# Reading a nanobody interface, mutation by mutation

The starting design is a 118-residue nanobody that sits against a largely helical face of its target, a DUF433 domain-containing protein from Alkalilimnicola ehrlichii.

Target: MPVIDRITSDPHILDGQPHIRGTQLTVRSIIDALIKYRNCERLLAEHPELDPEDVRAAAEFAANHADSRLAC

Starting nanobody: EVQLVESGGGLVQPGGSLRLSCTASGMISSLDFMGWYRQAPGNQRELAATIGFGGLATYADSVKGRFTISRDKNTVYLQMNSLKPEDTAVYYCHLERIMLRGPNLDYWGQGTQVTVSS

The two are predicted to dock like this:
Amino acid sequence: MPVIDRITSDPHILDGQPHIRGTQLTVRSIIDALIKYRNCERLLAEHPELDPEDVRAAAEFAANHADSRLAC
Amino acid sequence: EVQLVESGGGLVQPGGSLRLSCTASGMISSLDFMGWYRQAPGNQRELAATIGFGGLATYADSVKGRFTISRDKNTVYLQMNSLKPEDTAVYYCHLERIMLRGPNLDYWGQGTQVTVSS
């Protein structure tokens, strides 16, 4: 599933921050968790609303926006 | 398979600067973290700095404020300023690939010597 289908933003949700569709988990929070855990299975255990492809989509989104408009 | 090619080590006086670089050849993943570990004689290998995509860096306390890591796609740079004799070590480029399932993969460079001596 393409990144655009999993990542969404809405100015009325989380101040327009990109997040996983159907959740309150921002791309930034997933990247912070990857830095903290360095382990995808641990991250998924802490966030049962995500699937592994959501984690890959967040990482790809962050890579394509490397100048980090993911603050907050 | 990923291969890491390092450069930039050498001998420098206390207070001096060096810049290390490391280029990864092969496939790069958005789940790759790159960085530098160092090992002085008689010590365990320790993290110096690491950076992921998105530009977020982590530093060991002993180098914070003196070392700066940066990344341009598959190449990482370590700018080392205000070098001290205790920074003398072999510096290893490292790539950690986070796997969606199972253990992470780790790739290491051959190491480059940094010597800080008067």
């Amino acid at each position: 599933m393409p990144v655009i289908d999993r990542i969404t933003s809405d100015p009325h949700i989380l101040d327009g921050q990109p997040h996983i569709r159907g959740t309150q988990l921002t791309v930034r929070s997933i990247i912070d968790a990857l830095i903290k855990y360095r382990n995808c299975e641990r991250l998924l255990a802490e966030h049962p609303e995500l699937d592994p492809e959501d984690v890959r989509a967040a990482a790809e989104f962050a890579a394509n926006h490397a100048d980090s408009r993911l603050a907050c | 398979e990923v291969q890491l090619v390092e450069s930039g080590g050498g001998l420098v006086q206390p207070g001096g600067s060096l810049r290390l670089s490391c280029t990864a050849s092969g496939m790069i993943s958005s789940l790759d973290f790159m960085g530098w570990y160092r090992q002085a004689p008689g010590n365990q290998r320790e993290l110096a700095a690491t950076i992921g995509f998105g530009g977020l860096a982590t530093y060991a306390d002993s180098v914070k404020g003196r070392f700066t890591i940066s990344r341009d796609k598959n190449t990482v740079y370590l700018q080392m300023n205000s070098l001290k004799p205790e920074d003398t070590a072999v510096y290893y480029c490292h790539l950690e690939r986070i796997m969606l399932r199972g253990p992470n993969l780790d790739y290491w460079g051959q190491g480059t010597q940094v010597t800080v001596s008067s």

Every structure and binding effect here is a computed estimate, and none has been measured. Residues are numbered sequentially along each chain, without an antibody numbering scheme.

In the binder's CDR1, Ser30, Leu31 and Phe33 cover target Leu34, Ile35, Arg38, Ala59 and Glu60. In CDR2, Phe53 meets target Ala63 and Leu56 meets Ile35. CDR3 lays Ile98 and Leu100 against the target, forms a salt bridge from Glu96 to target Arg38, and makes hydrogen bonds through Gly102 and Asn104.

Each variant is built on the working design, the best so far, and compared with it. Mutations always refer to the binder.

## 1. p.Ser30Asn + p.Phe33Leu

Problem: Ser30 rests against target Ala59 and Glu60, and Phe33 against Leu34, Ile35 and Arg38. Claim: this variant and the starting design are predicted to bind about equally. True or false?

Solution: False; predicted binding is far worse, and no reliable pose emerges. Leucine may underfill the ring's space, or asparagine may crowd the helix, but their effects cannot be separated.

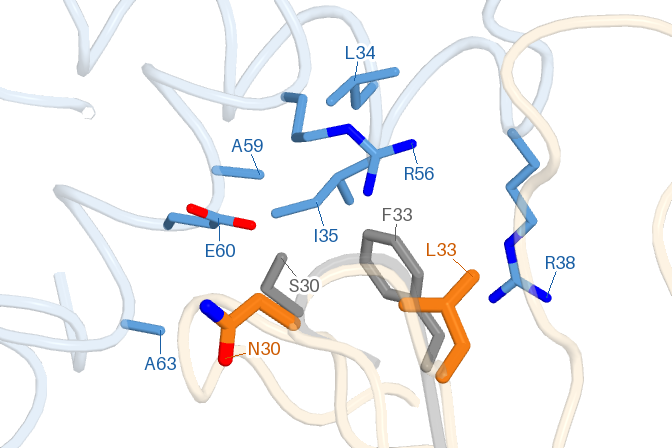
p.Ser30Asn + p.Phe33Leu near target Leu34, Ile35, Arg38, Ala59 and Glu60, with old side chains gray, new ones orange and target residues blue. Each close-up shows one of several predicted models, with close polar atoms joined by dashes; the text counts only contacts that most of the models share.

## 2. p.Ile98Thr

Problem: Ile98 touches target Leu34, Arg38, Asn39 and Cys40. Would you keep the threonine variant or drop it?

Solution: Drop it; predicted binding suffers badly, and the binder has no dependable placement. Threonine is smaller and polar, so it probably supplies too little hydrophobic surface here.

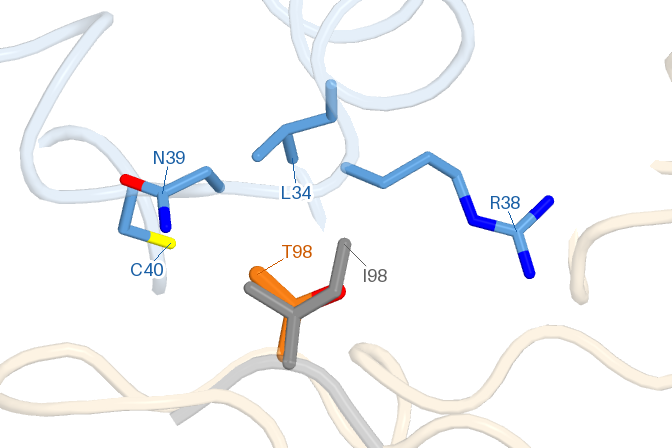
p.Ile98Thr beside target Leu34, Arg38, Asn39 and Cys40.

## 3. p.Gly55Tyr + p.Met99Arg

Problem: Gly55 has no consistent target contact, and Met99 only grazes target Cys40. How does this pair alter recognition of the target?

Solution: Predicted recognition improves, and this becomes the working design. Tyr55 reaches target Ala66, while Arg99 still only grazes Cys40. The added contact is a plausible cause, though neither mutation is tested alone.

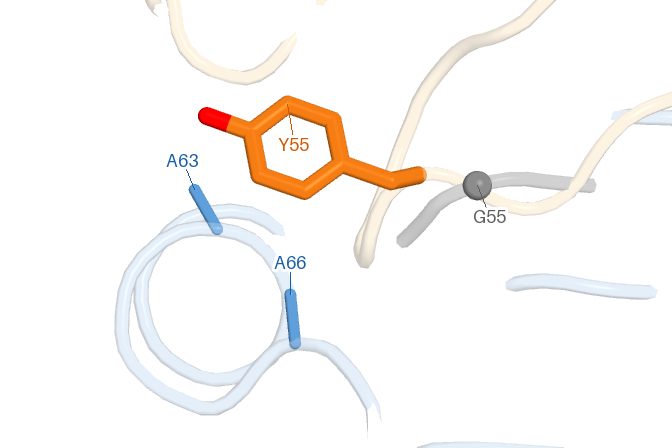
p.Gly55Tyr with target Ala63 and Ala66.

## 4. p.Phe33Gln

Problem: Phe33 now lies against target Ile35 and Arg38. Will the target be bound less tightly with glutamine here?

Solution: Yes, far less tightly in the prediction, which finds no convincing pose. A flexible amide is probably a poor substitute for a nonpolar ring against isoleucine and the hydrocarbon stem of arginine.

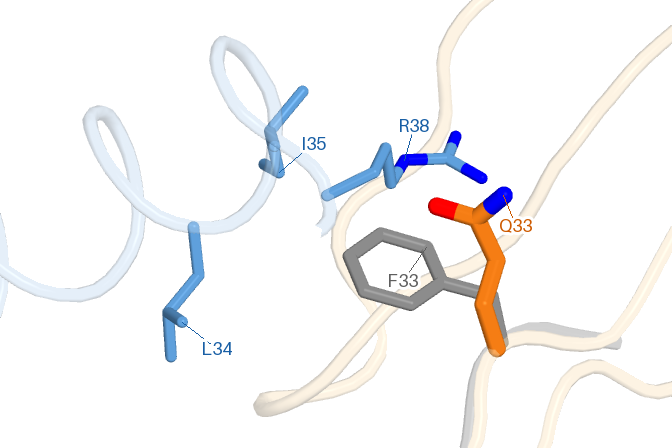
p.Phe33Gln, overlaid on the working design's pose, with target Leu34, Ile35 and Arg38.

## 5. p.Phe53Trp

Problem: In the working design, Phe53 contacts target Ile31, Leu34 and Ala59. True or false: tryptophan would cost the binder some of its binding.

Solution: True; much of the predicted binding is lost, along with any trustworthy pose. Both residues are aromatic, so the likely trouble is the bulk of the double ring.

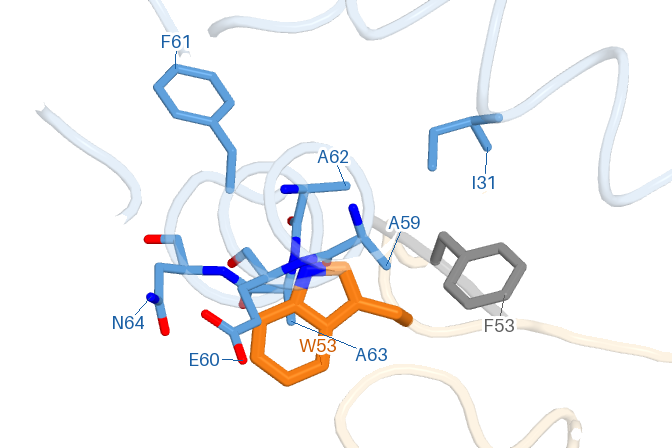
p.Phe53Trp, overlaid on the working design's pose, near target Ile31, Ala59, Ala62 and Ala63.

## 6. p.Leu100Gly

Problem: Leu100 leans on target Pro52 and Arg56. Tighter or looser binding with glycine?

Solution: Much looser, as modelled, with the binder's position left uncertain. Glycine removes the hydrophobic side chain and may also make CDR3 floppier.

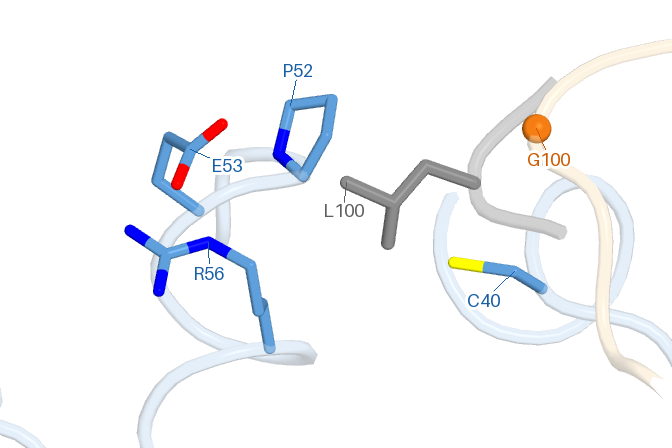
p.Leu100Gly, overlaid on the working design's pose, near target Cys40, Pro52 and Arg56.

## 7. p.Leu100Arg

Problem: The same leucine, next to target Pro52 and Arg56, becomes arginine. Claim: this variant and the working design are predicted to bind about equally. True or false?

Solution: False; the variant is predicted to bind far worse and has no credible pose. Its positive charge may be unwelcome beside target Arg56. Together with the glycine result, this suggests a need for nonpolar bulk.

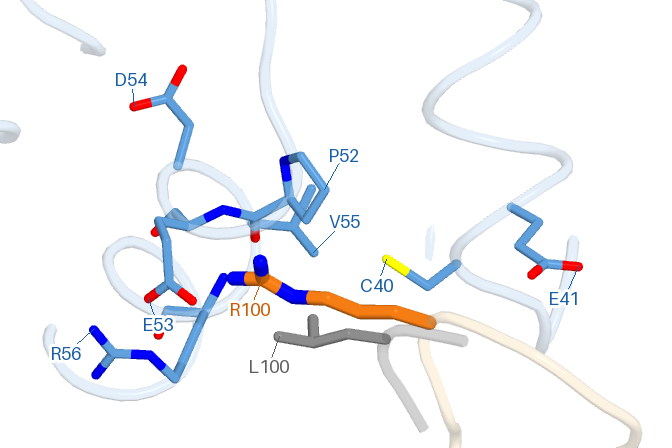
p.Leu100Arg, overlaid on the working design's pose, near target Glu41, Pro52, Val55 and Arg56.

## 8. p.Glu96Thr

Problem: Glu96 forms the salt bridge with target Arg38. Would you keep a threonine here or drop it?

Solution: Drop it; predicted binding suffers. Thr96 only brushes Arg38, and binder Ile98 loses target Asn39. A short, neutral side chain cannot pair with the arginine's charge, which probably explains the decline.

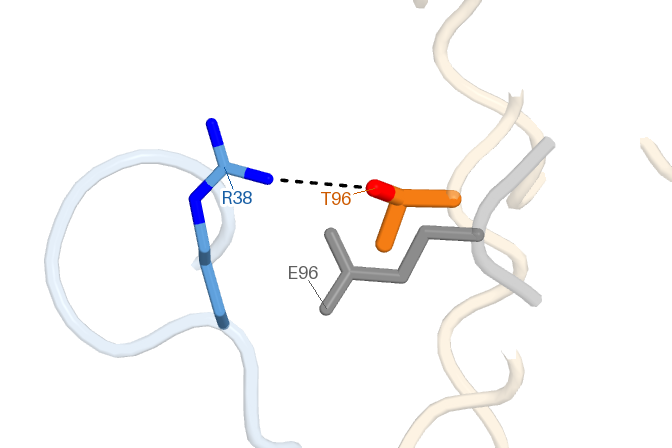
p.Glu96Thr opposite target Arg38.

## 9. p.Leu31Val + p.Arg101Asn

Problem: Leu31 sits against target Ala59, while Arg101 makes only a glancing contact with target Glu41. How do these mutations alter recognition?

Solution: Predicted recognition worsens sharply, leaving no well-defined pose. Valine has less reach, and asparagine gives up a positive charge near a glutamate. Either or both could be responsible.

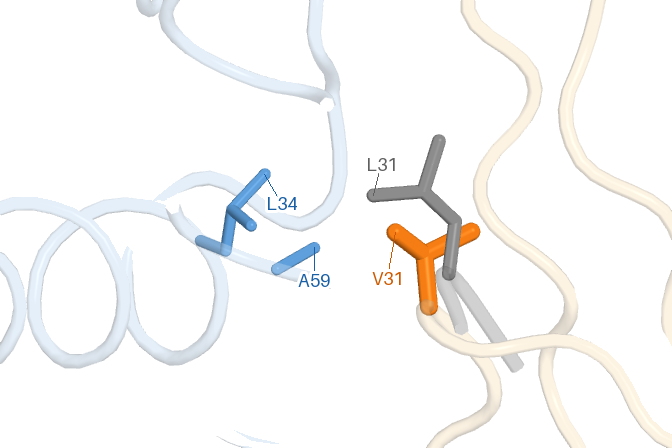
p.Leu31Val with target Leu34 and Ala59.

## 10. p.Ile98Leu

Problem: Ile98 currently contacts target Arg38, Asn39 and Cys40. Will the target be bound less tightly with its isomer, leucine?

Solution: No, more tightly according to the prediction, and this becomes the working design. Leu98 touches target Leu34, Arg38 and Cys40. Binder Leu31 gains Cys40, Phe33 gains Leu34, and Phe53 trades Ile31, Leu34 and Ala59 for Ala63. Moving the side chain's branch outward seems to let the interface settle more favorably without sacrificing hydrophobicity.

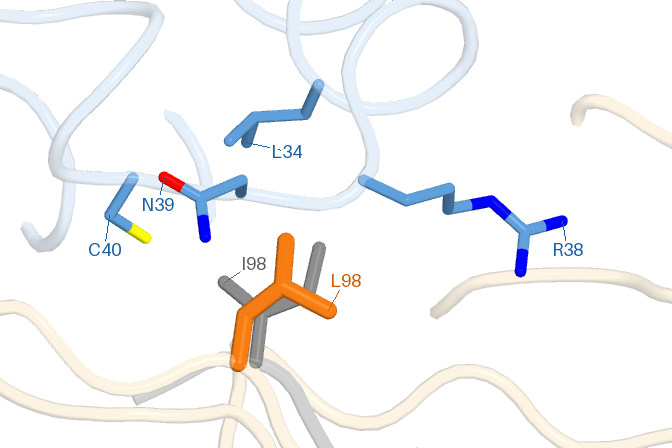
p.Ile98Leu among target Leu34, Arg38, Asn39 and Cys40.

## 11. p.Ser30Asp + p.Leu98Phe

Problem: Ser30 adjoins target Ala59 and Glu60, and Leu98 meets Leu34, Arg38 and Cys40. True or false: this pair would cost the binder some of its binding.

Solution: True; the predicted loss is large. Asp30 puts a negative charge against target Glu60 and no longer touches Ala59. Phe98 keeps leucine's partners, but binder Leu31 loses Cys40, Phe33 loses Arg38 and Leu56 loses Ile35. Charge repulsion and a ring that displaces its neighbors are both plausible causes.

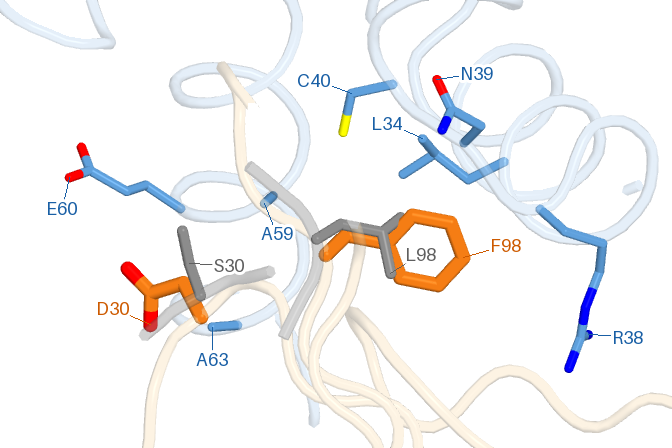
p.Ser30Asp + p.Leu98Phe near target Leu34, Arg38, Cys40, Ala59 and Glu60.

## 12. p.Arg97Glu

Problem: Arg97, in CDR3, has no lasting contact with the target. Tighter or looser binding after its charge is reversed?

Solution: Looser, in the prediction. Glu97 also stays clear of the target, yet binder Phe33 loses Leu34, Glu96 loses its packing against Arg38, and Phe53 moves from Ala63 to Ile31, Leu34 and Ile35. No direct contact explains this; the effect may pass through the loop's shape.

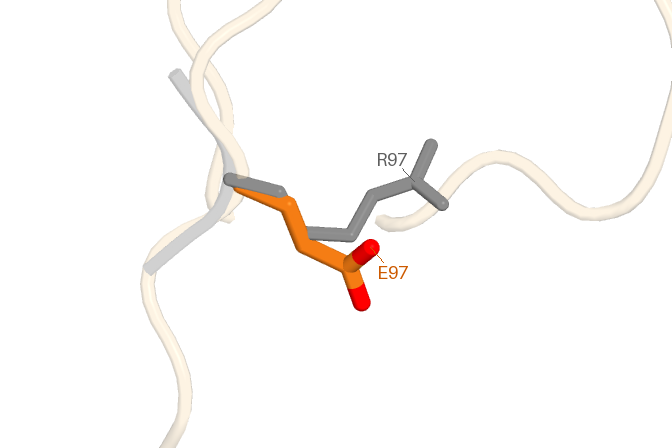
p.Arg97Glu, with no target residue close enough to draw.

## 13. p.Gly54Glu + p.Tyr55Phe

Problem: Gly54 skims target Ala62, and Tyr55 rests on Ala66. Claim: this variant and the working design are predicted to bind about equally. True or false?

Solution: True, about equally, so the working design stays. Glu54 makes no regular contact, and Phe55 just brushes Ala62. Binder Glu96 also loses packing against Arg38, and Leu98 against Leu34. The Ala66 contact appears dispensable, although the two mutations could offset each other.

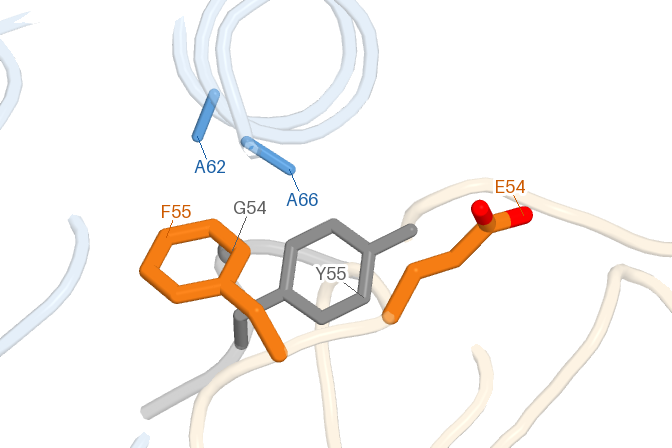
p.Gly54Glu + p.Tyr55Phe near target Ala62 and Ala66.

## 14. p.Phe33Tyr

Problem: Phe33 covers target Leu34, Ile35 and Arg38, and tyrosine adds just a hydroxyl. Would you keep this variant or drop it?

Solution: Drop it; predicted binding falls steeply, and no pose can be trusted. The site may lack room or a hydrogen-bond partner for the hydroxyl. As with glutamine, a polar group seems unwelcome.

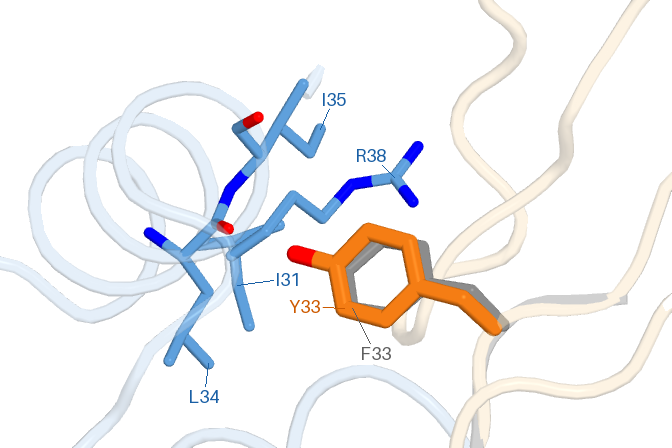
p.Phe33Tyr, overlaid on the working design's pose, with target Ile31, Leu34, Ile35 and Arg38.

## 15. p.Tyr55Met

Problem: Tyr55 lies against target Ala66. How does methionine alter the way the binder recognizes the target?

Solution: Predicted recognition improves, giving a new working design. Met55 contacts target Ile31 and Ile35 instead. Binder Leu31 gains Leu34, while Leu56 loses its packing on Ile35 and Leu98 loses Leu34. The flexible, nonpolar chain presumably reaches a hydrophobic patch that neither aromatic ring engages from this position.

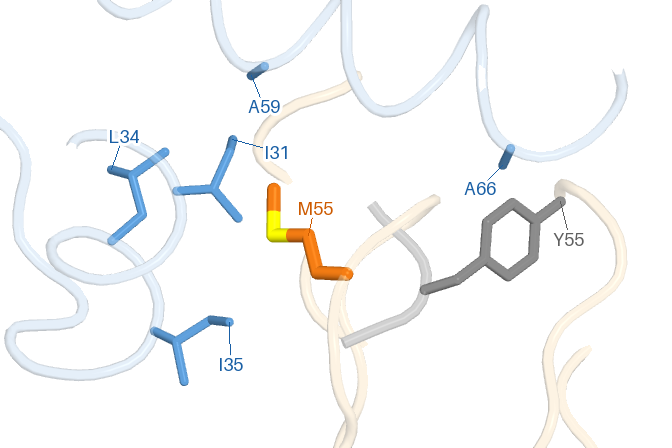
p.Tyr55Met with target Ile31, Ile35 and Ala66.

## 16. p.Leu31Arg

Problem: Leu31 now touches target Leu34, Cys40 and Ala59. Will the target be bound less tightly with arginine here?

Solution: Yes, far less tightly as computed, and the pose is unresolved. A long, charged side chain probably cannot be accommodated among these nonpolar neighbors.

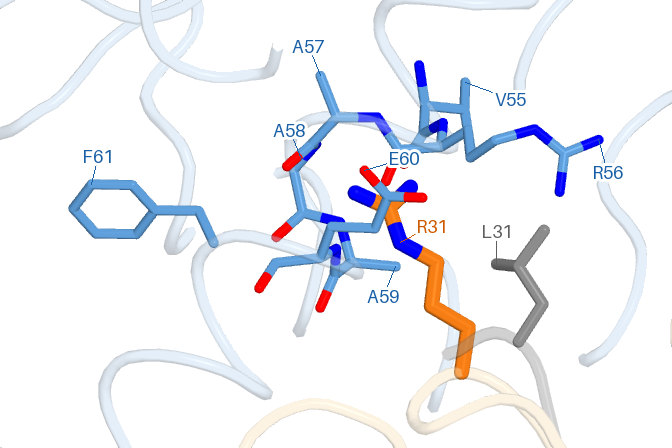
p.Leu31Arg, overlaid on the working design's pose, near target Val55, Arg56, Ala59 and Glu60.

## 17. p.Leu56Asn + p.Gly102Ala

Problem: Leu56 now only grazes target Ile35, and the backbone of Gly102 hydrogen-bonds to target Glu41. True or false: this pair would cost the binder some of its binding.

Solution: True; predicted binding drops greatly, with no reliable pose. Alanine may disfavor a backbone shape that glycine allows, or asparagine may weaken the hydrophobic edge. The pair leaves the cause open.

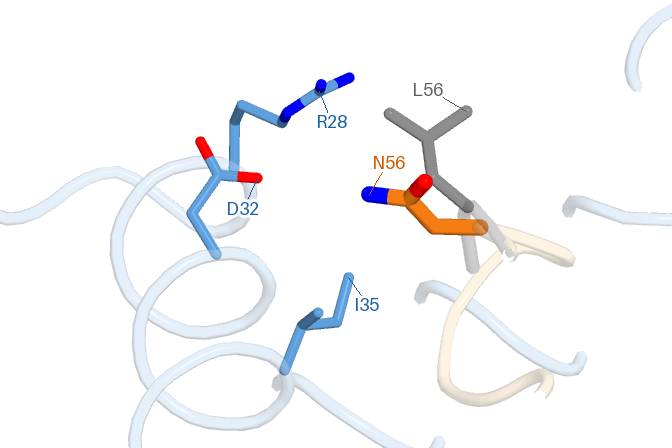
p.Leu56Asn, overlaid on the working design's pose, near target Arg28, Asp32 and Ile35.

## What this target wants

The best design is variant 15, which carries p.Gly55Met + p.Ile98Leu + p.Met99Arg relative to the start. It is predicted to bind far better than the starting design, with moderate confidence in the modelled interface.

Final nanobody: EVQLVESGGGLVQPGGSLRLSCTASGMISSLDFMGWYRQAPGNQRELAATIGFGMLATYADSVKGRFTISRDKNTVYLQMNSLKPEDTAVYYCHLERLRLRGPNLDYWGQGTQVTVSS

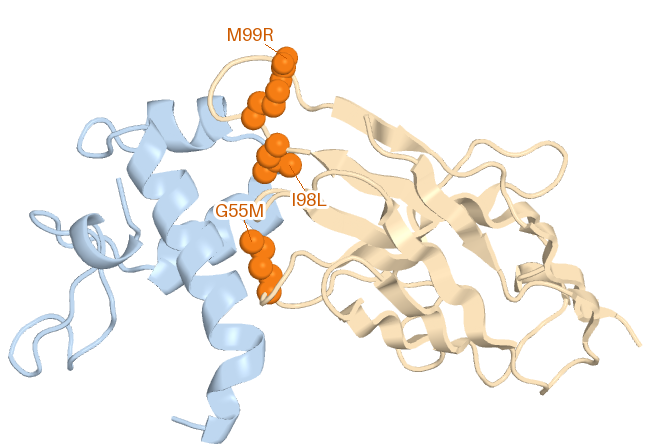
The whole final complex, with the target pale blue, the binder pale orange and side chains that differ from the start as orange spheres.

The predictions favor closely fitted nonpolar side chains. Binder Leu31 covers target Leu34, Cys40 and Ala59; Phe33 covers Leu34, Ile35 and Arg38; and Phe53 meets Ala63. Met55 reaches Ile31 and Ile35, Leu98 lies along Arg38, Asn39 and Cys40, and Leu100 touches Cys40, Pro52, Val55 and Arg56.

Around these, they favor an acidic Glu96 paired with target Arg38, and keeping Arg97 despite its lack of direct contact. The small Ser30 and the hydrogen bonds from Gly102 to target Glu41 and from Asn104 to the Arg38 backbone also persist, though none is tested alone.

They argue against polar or charged replacements at binder positions 31, 33, 98 and 100, a larger ring at 53, and removing the side chain at 100. More tentatively, they also disfavor a negative charge at 30, next to target Glu60.